# Side chains at the interface of a minibinder and Bacillus RNA polymerase

A lone tyrosine sat on a short loop at this site on Bacillus RNA polymerase, beside helices carrying a mixture of hydrophobic and charged side chains. A 65-residue, two-helix minibinder was modelled against that surface. The structures and binding effects described here may be plausible, but all were computed and none was measured.

Target sequence: MNFIEESFKEYPIEELKLQACTNRLLKQNNIHSLYDLLQKTEDDFMKMSYLYQGKEYNGHRRFFRKKELHLLLTKIEVFKRIMQS

Starting binder: SKNERIKRRAIRLGRRFERRAKRRLRRVLRRPTKDSEDEITYLRRQIEGAENFLKVMRKILKKKQ

The two are predicted to dock like this:
């Protein structure tokens, strides 16, 4: 196991300054640290949802929107490329 | 320590990655073509990603316990 990857367990996803909706979706899918985030693939993220709790759409499932997913994947891609070099 | 050496190496790799991306962006901006907007967008994202990587690694390095 790469020691740098273990250290990412201590780095909460809030430190990445993601949108609030993205943080909520990730947390409801048990992704709380950078380590958890980096273990996931694009397909994993496309399947993630959370139960919306609001007045108009309460109880509906929400998925990543295309733009939200793209922004997240772009941040993750660079981390992975640097760590693999 | 060994752990600090590994983290410092990650910072060096991130700096190198960022410098390469910035240098390429500068070249593209000097001689733009019809295809340059996509490459500029890509390079700006790479630079932003490297800056985020470096912030994370420096924070992890400061958390010595």
């Amino acid at each position: 196991m790469n020691f740098i990857e273990e250290s990412f367990k201590e780095y909460p996803i809030e430190e990445l300054k993601l949108q609030a909706c993205t943080n909520r979706l990730l947390k409801q899918n048990n992704i709380h640290s950078l380590y958890d985030l980096l273990q996931k693939t694009e397909d994993d993220f496309m399947k993630m949802s959370y139960l919306y709790q609001g007045k108009e759409y309460n109880g509906h499932r929400r998925f990543f929107r295309k733009k939200e997913l793209h922004l997240l994947l772009t941040k993750i891609e660079v981390f992975k490329r640097i760590m693999q070099s | 320590s060994k752990n600090e050496r590994i983290k410092r190496r990650a910072i060096r790799l991130g700096r190198r990655f960022e410098r390469r991306a910035k240098r390429r962006l500068r070249r593209v901006l000097r001689r733009p073509t019809k295809d340059s907007e996509d490459e500029i967008t890509y390079l700006r994202r790479q630079i932003e990603g490297a800056e985020n990587f470096l912030k994370v690694m420096r924070k992890i390095l400061k958390k010595k316990q």

At the start, the binder's second helix made most of the contacts. Its F53, V56, M57 and I60 covered a hydrophobic surface that included target F8, F79 and the tyrosine, Y11. From the first helix, F17 rested against target V78, R81 and I82. Each design was compared with the reference, meaning the best design up to that point.

## L to Y at position 13, F to V at position 17

Predicted binding was weaker with this first-helix pair, which was dropped. Y13 reached target V78 and I82, but V17 only grazed V78, where the phenylalanine had covered three residues. The tyrosine may have compensated poorly for the lost ring, though neither substitution was tested alone.

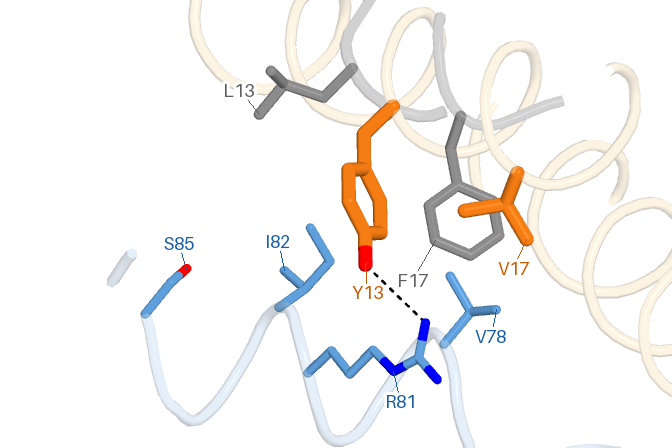
L to Y at 13 and F to V at 17, with old side chains gray, new ones orange, and target V78, R81, I82 and S85 blue. Here and below, any dashes link polar atoms that lie close in one sampled model; the text goes by what most predictions agree on, which may be fewer bonds.

## A to L at position 10, K to Q at position 64

Computed binding went up, and this design became the reference. Alanine had scarcely reached the target, whereas L10 packed against target M83; Q64 only brushed target S7. Added hydrophobic contact seemed the likelier explanation, but the two effects were not separated.

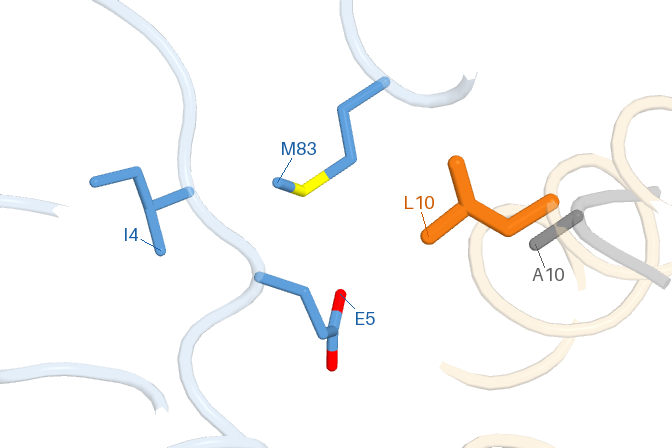
A to L at 10, near target I4, E5 and M83.

## R to H at position 45, N to D at position 52, V to I at position 56

These second-helix substitutions were predicted to strengthen binding greatly, and all three were carried forward. Where arginine had made only glancing contact, H45 hydrogen-bonded to target H70 and lay against L71 and T74. D52 kept the contact with target F79, added L16 and formed a salt bridge with K75. I56, one carbon larger than valine, retained target F8, Y11, L34 and F79 and also reached E15.

Elsewhere, binder Y42 and Q46 lost their hydrogen bonds to target R81, Y42 settled against target H70 and T74, and binder L10 left target M83. Closer packing and the new charge pair plausibly outweighed the losses, although no single substitution could take the credit.

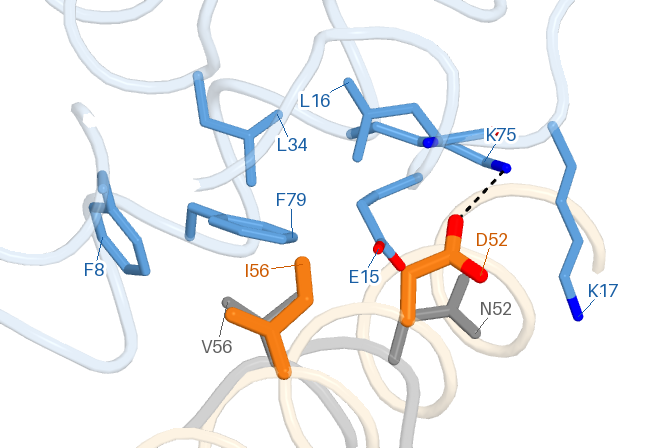
V to I at 56 and N to D at 52, among target F8, E15, L16, L34, K75 and F79.

## Y to T at position 42, I to R at position 56

Predicted binding was far weaker, and the pair was discarded. The design could not be placed reliably on the target, so its contacts were unknown. Y42 had hydrogen-bonded to target E77, and I56 had occupied a largely hydrophobic pocket. Burying a charged arginine there would probably be costly, and losing the tyrosine may have added to the damage.

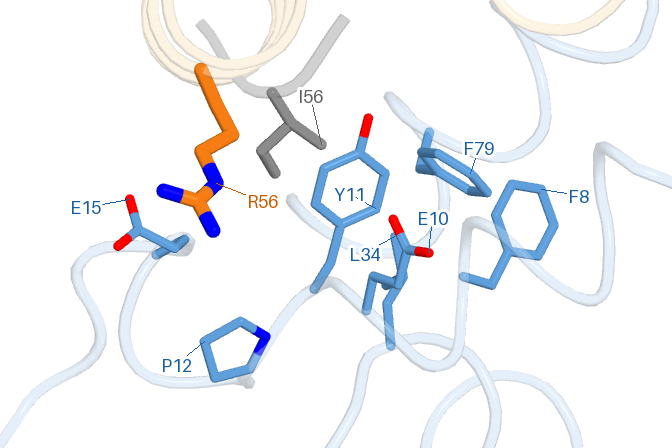
I to R at 56, with target F8, Y11, E15, L34 and F79.

## L to H at position 43, G to A at position 49, Q to E at position 64

Computed binding stayed about level, so the reference stood. The methyl group of A49 met target K75 and V78, which glycine had only skimmed. Position 43 made no lasting contact as either residue, and E64 just grazed target F3.

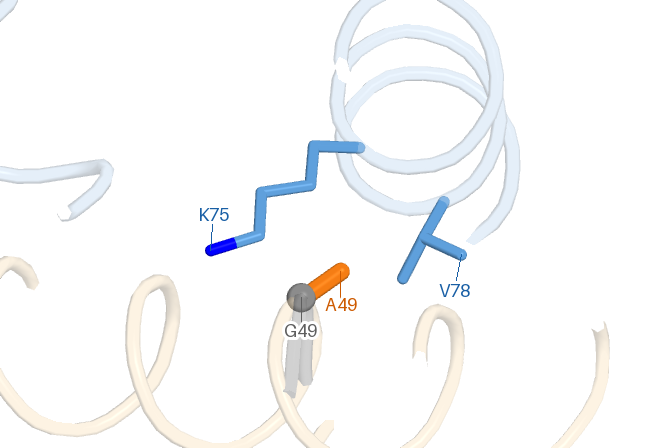
G to A at 49, beside target K75 and V78.

## G to A at position 49, Q to E at position 64

Without the histidine, these two substitutions again left predicted binding essentially unchanged. A49 made the same contacts, and E64 had no steady partner. There was apparently room for a methyl group at 49, but little reward for supplying it.

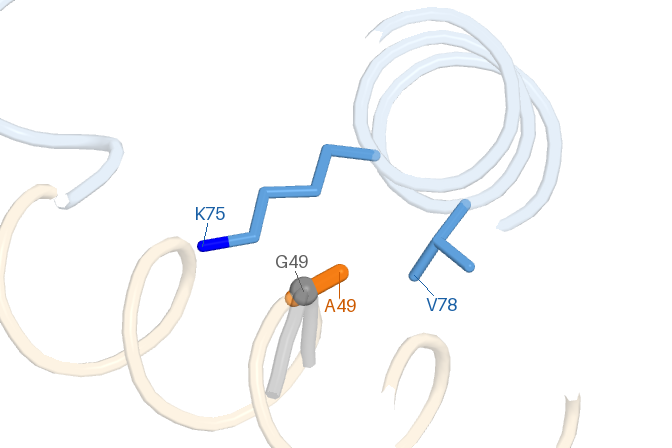
Target K75 and V78 around G to A at 49.

## N to V at position 3, F to Y at position 17

This pair was expected neither to help nor to hurt. V3 lay against target F3 as asparagine had, and Y17 preserved the ring's contacts with target V78, R81 and I82. The extra hydroxyl offered no evident advantage.

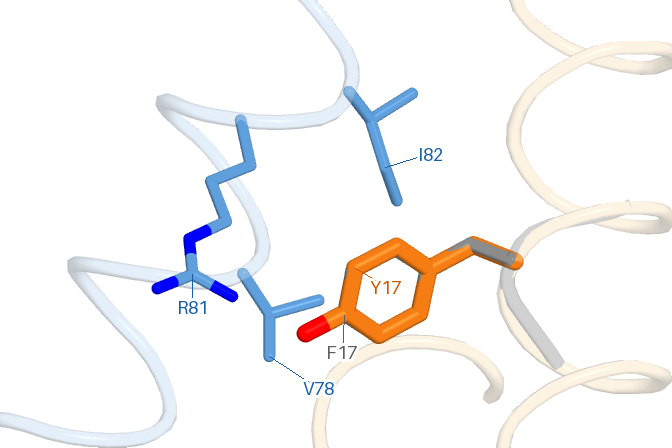
F to Y at 17, with target V78, R81 and I82.

## R to H at position 9, L to M at position 10, I to Y at position 56

Computed binding went down sharply, and the reference was kept. Of the five target residues around I56, tyrosine retained only Y11, suggesting that its ring was too bulky for the pocket. H9 lost the arginine's hydrogen bond to the backbone of target S85, and M10 traded target M1 and I4 for M83. Even the distant binder Y42 lost target H70 and E77, so the whole helix may have been unseated.

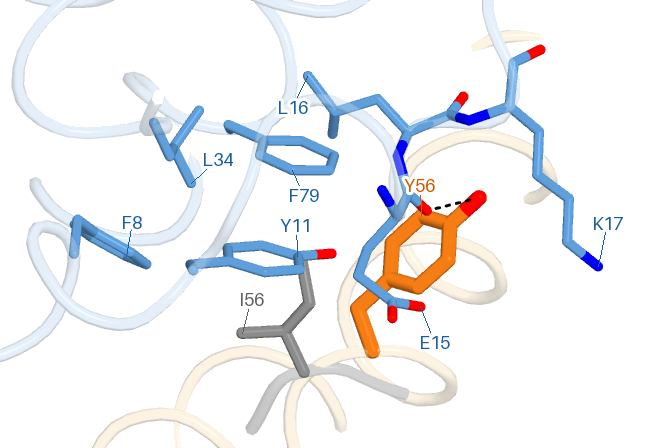
I to Y at 56, among target F8, Y11, E15, L34 and F79.

## H to I at position 45, E to Q at position 48

Predicted binding hardly moved. I45 gave up the hydrogen bond to target H70 but packed against L71, T74 and K75, while Q48 lost the glutamate's salt bridge to target K75. Either those polar contacts mattered little or the added packing offset their loss.

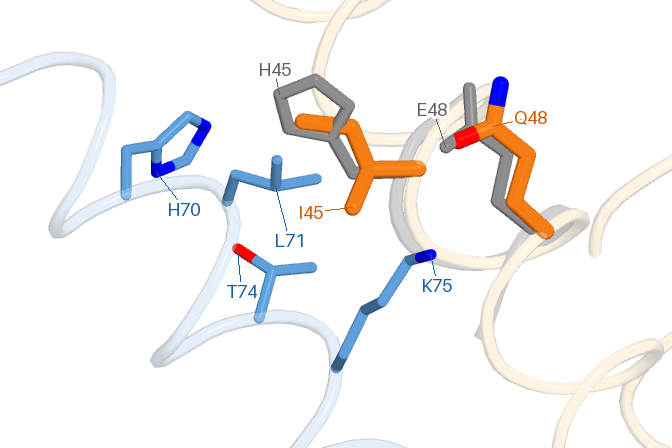
H to I at 45 and E to Q at 48, beside target H70, L71, T74 and K75.

## H to N at position 45, D to N at position 52, Q to L at position 65

This design roughly matched the reference in computed binding. N45 still touched target L71 and T74, and L65 stayed clear of the interface. N52 kept target L16 and F79, replacing the salt bridge to K75 with a hydrogen bond. A negative charge at 52 therefore seemed dispensable when the shape and a polar contact remained.

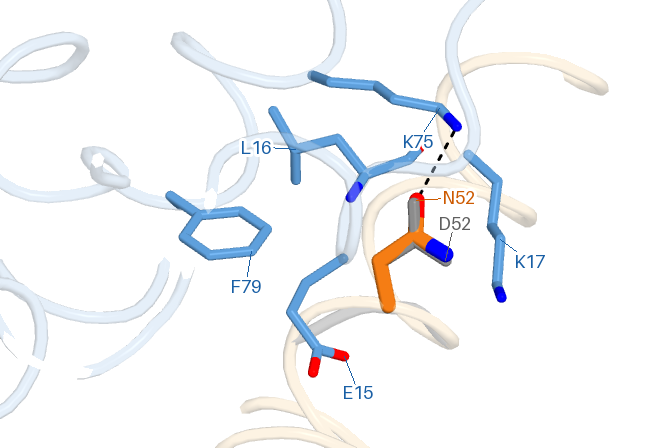
D to N at 52, near target L16, K75 and F79.

## A to K at position 50, D to G at position 52

Together these were predicted to diminish binding severely, and neither was kept. K50 gained contact with target V78, but G52 lost target L16 and K75 and scarcely reached F79. Glycine removes the side chain and tends to destabilize helices, which could explain the drop. The lysine may also have interfered, since binder F17 lost its own contact with target V78.

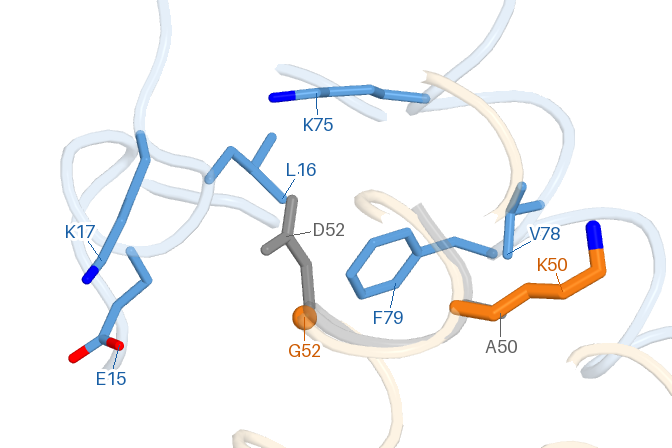
D to G at 52 and A to K at 50, with target L16, K75, V78 and F79.

## N to V at position 3, L to M at position 10

No real change in predicted binding followed. V3 stayed on target F3, while M10 kept target M1 and exchanged I4 for M83. Tolerance of methionine here made it an unlikely cause of the earlier drop in the design containing Y56.

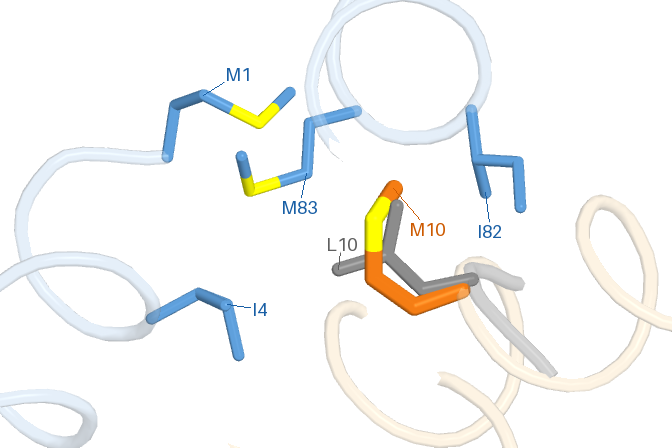
L to M at 10, among target M1, I4, I82 and M83.

## K to Y at position 7, T to M at position 41, K to H at position 63

Computed binding held steady. Y7 kept target F3, added I4 and hydrogen-bonded to S7, and M41 packed against target H70. However, H63 lost the lysine's salt bridge to target E10, and binder I60 came away from target S7 and F8. Gains and losses may have cancelled.

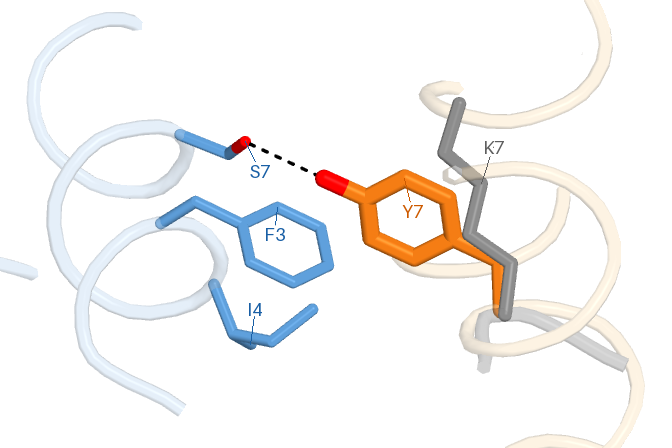
K to Y at 7, beside target F3, I4 and S7.

## R to S at position 9, L to F at position 10

The predicted effect on binding was negligible. S9 lost the hydrogen bond to the backbone of target S85, and F10 lay against target I4 and M83 instead of M1 and I4. With that bond apparently expendable too, Y56 became the main suspect in the earlier design that changed 9, 10 and 56.

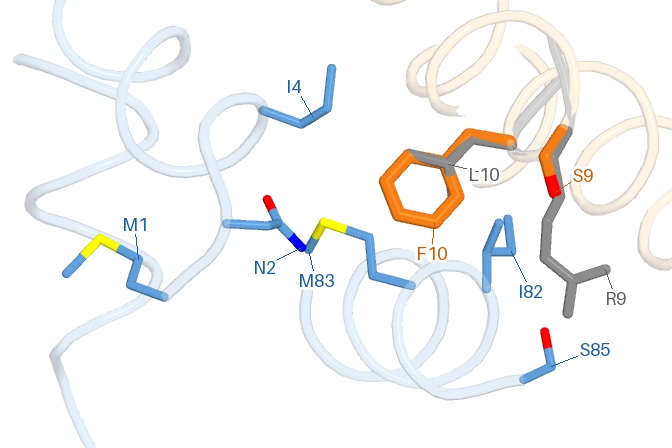
L to F at 10 and R to S at 9, near target M1, I4, M83 and S85.

## H to N at position 45, I to M at position 60, Q to E at position 64

Modelled binding remained comparable to the reference. M60 covered target S7, F8 and Y11 just as isoleucine had, so a flexible hydrophobic chain seemed to serve equally well. N45 again packed without the hydrogen bond to target H70, and E64 made no steady contact.

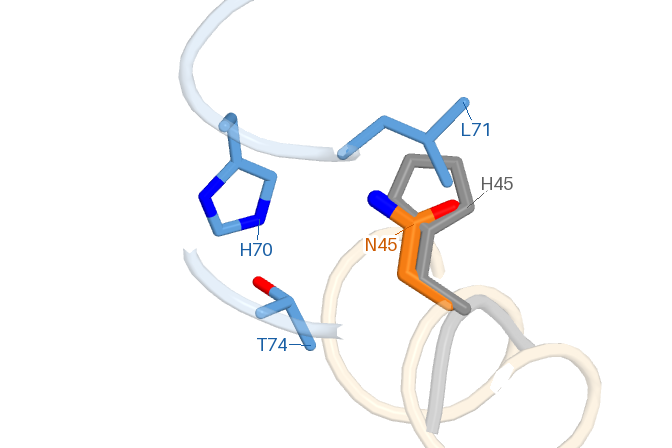
H to N at 45, with target H70, L71 and T74.

## S to N at position 1, Q to E at position 64

These substitutions near the chain ends left computed binding about where it was. Neither position engaged the target consistently, before or after.

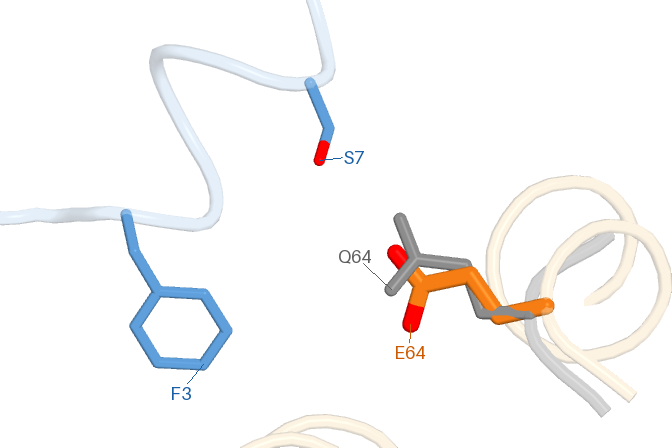
Q to E at 64, shown with target F3 and S7.

## N to L at position 3, E to Q at position 48

Predicted binding was much the same. L3 took over the contact with target F3, while Q48 only brushed target L71 and K75. Once more, the salt bridge from position 48 was removed without evident cost.

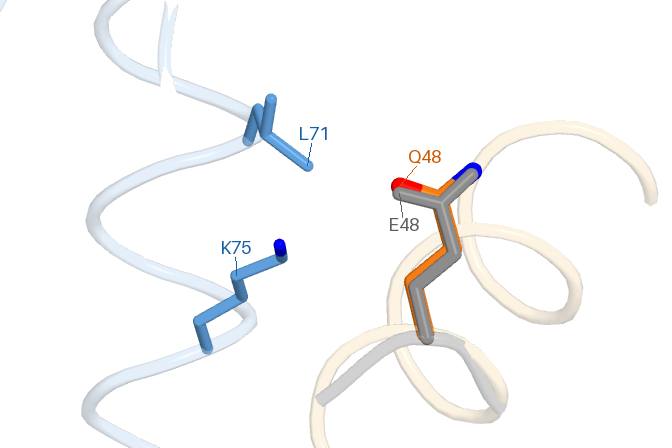
E to Q at 48, beside target L71 and K75.

## L to A at position 13, F to V at position 17, K to R at position 59

The combination was expected to make little difference to binding. R59 preserved the lysine's packing against target Y11 and its salt bridge to E15. A13 made only slight contact and V17 retained just target I82, but binder L10 picked up target I82 and M83, perhaps compensating. Valine at 17 had earlier accompanied weaker predicted binding, so its effect may depend on position 13 or on the rest of the interface.

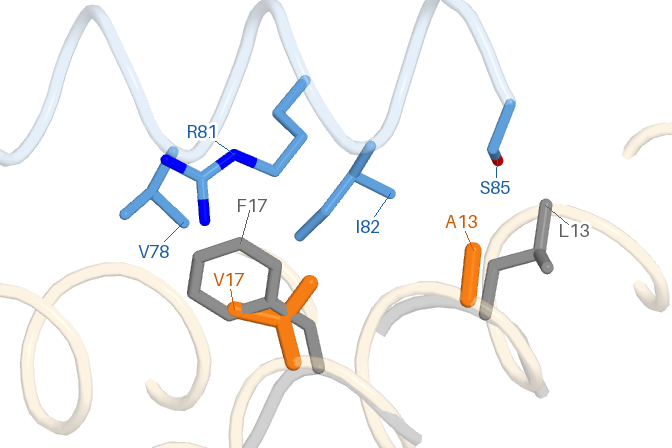
F to V at 17 and L to A at 13, with target V78, R81, I82 and S85.

## K to Y at position 7, L to F at position 10

Adding two aromatic rings did not appreciably shift computed binding. Y7 exchanged packing against target F3 for a hydrogen bond to S7, and F10 moved from target M1 and I4 to M83. The larger side chains seemed merely to redistribute contacts.

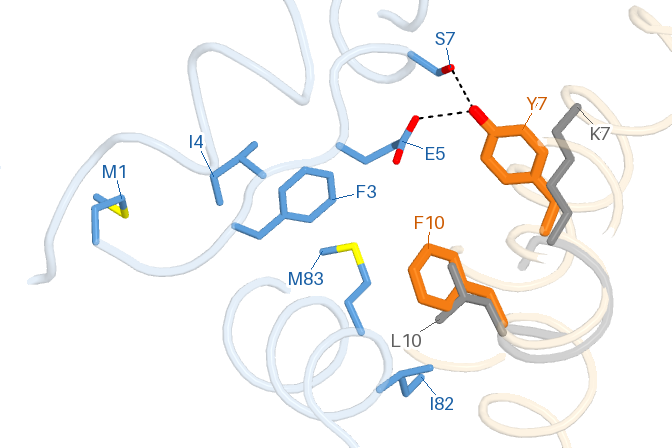
L to F at 10 and K to Y at 7, near target M1, F3, I4, S7 and M83.

## What this target wants from a binder

The best design overall carried L10, H45, D52, I56 and Q64, and its predicted binding was far stronger than that of the start.

Final binder: SKNERIKRRLIRLGRRFERRAKRRLRRVLRRPTKDSEDEITYLRHQIEGAEDFLKIMRKILKKQQ

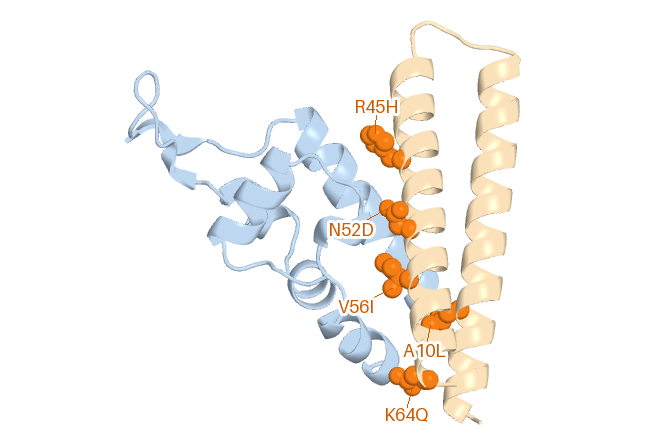
The final complex, with the target pale blue, the binder pale orange and side chains that differ from the start as orange spheres.

The predictions favored a medium-sized aliphatic residue at binder position 56, with isoleucine fitting among target F8, Y11, L34 and F79. At 52 they favored a short polar side chain, aspartate or asparagine, able to pack against target L16 and F79 while engaging K75. Binder F53, M57 and I60 extended the hydrophobic face, although 53 and 57 were never varied. Around it, Y42 bonded to target E77, either lysine or arginine at 59 paired with target E15, and histidine, asparagine or isoleucine at 45 covered target L71 and T74.

On the first helix, the predictions accepted leucine, methionine or phenylalanine at 10, and an aromatic ring at 17 gave that position its broadest contact. Further changes at the rim and chain ends brought no clear predicted gain. The choices to avoid were arginine or tyrosine at 56 and glycine at 52: each appeared in a design with far weaker predicted binding, though always alongside other substitutions.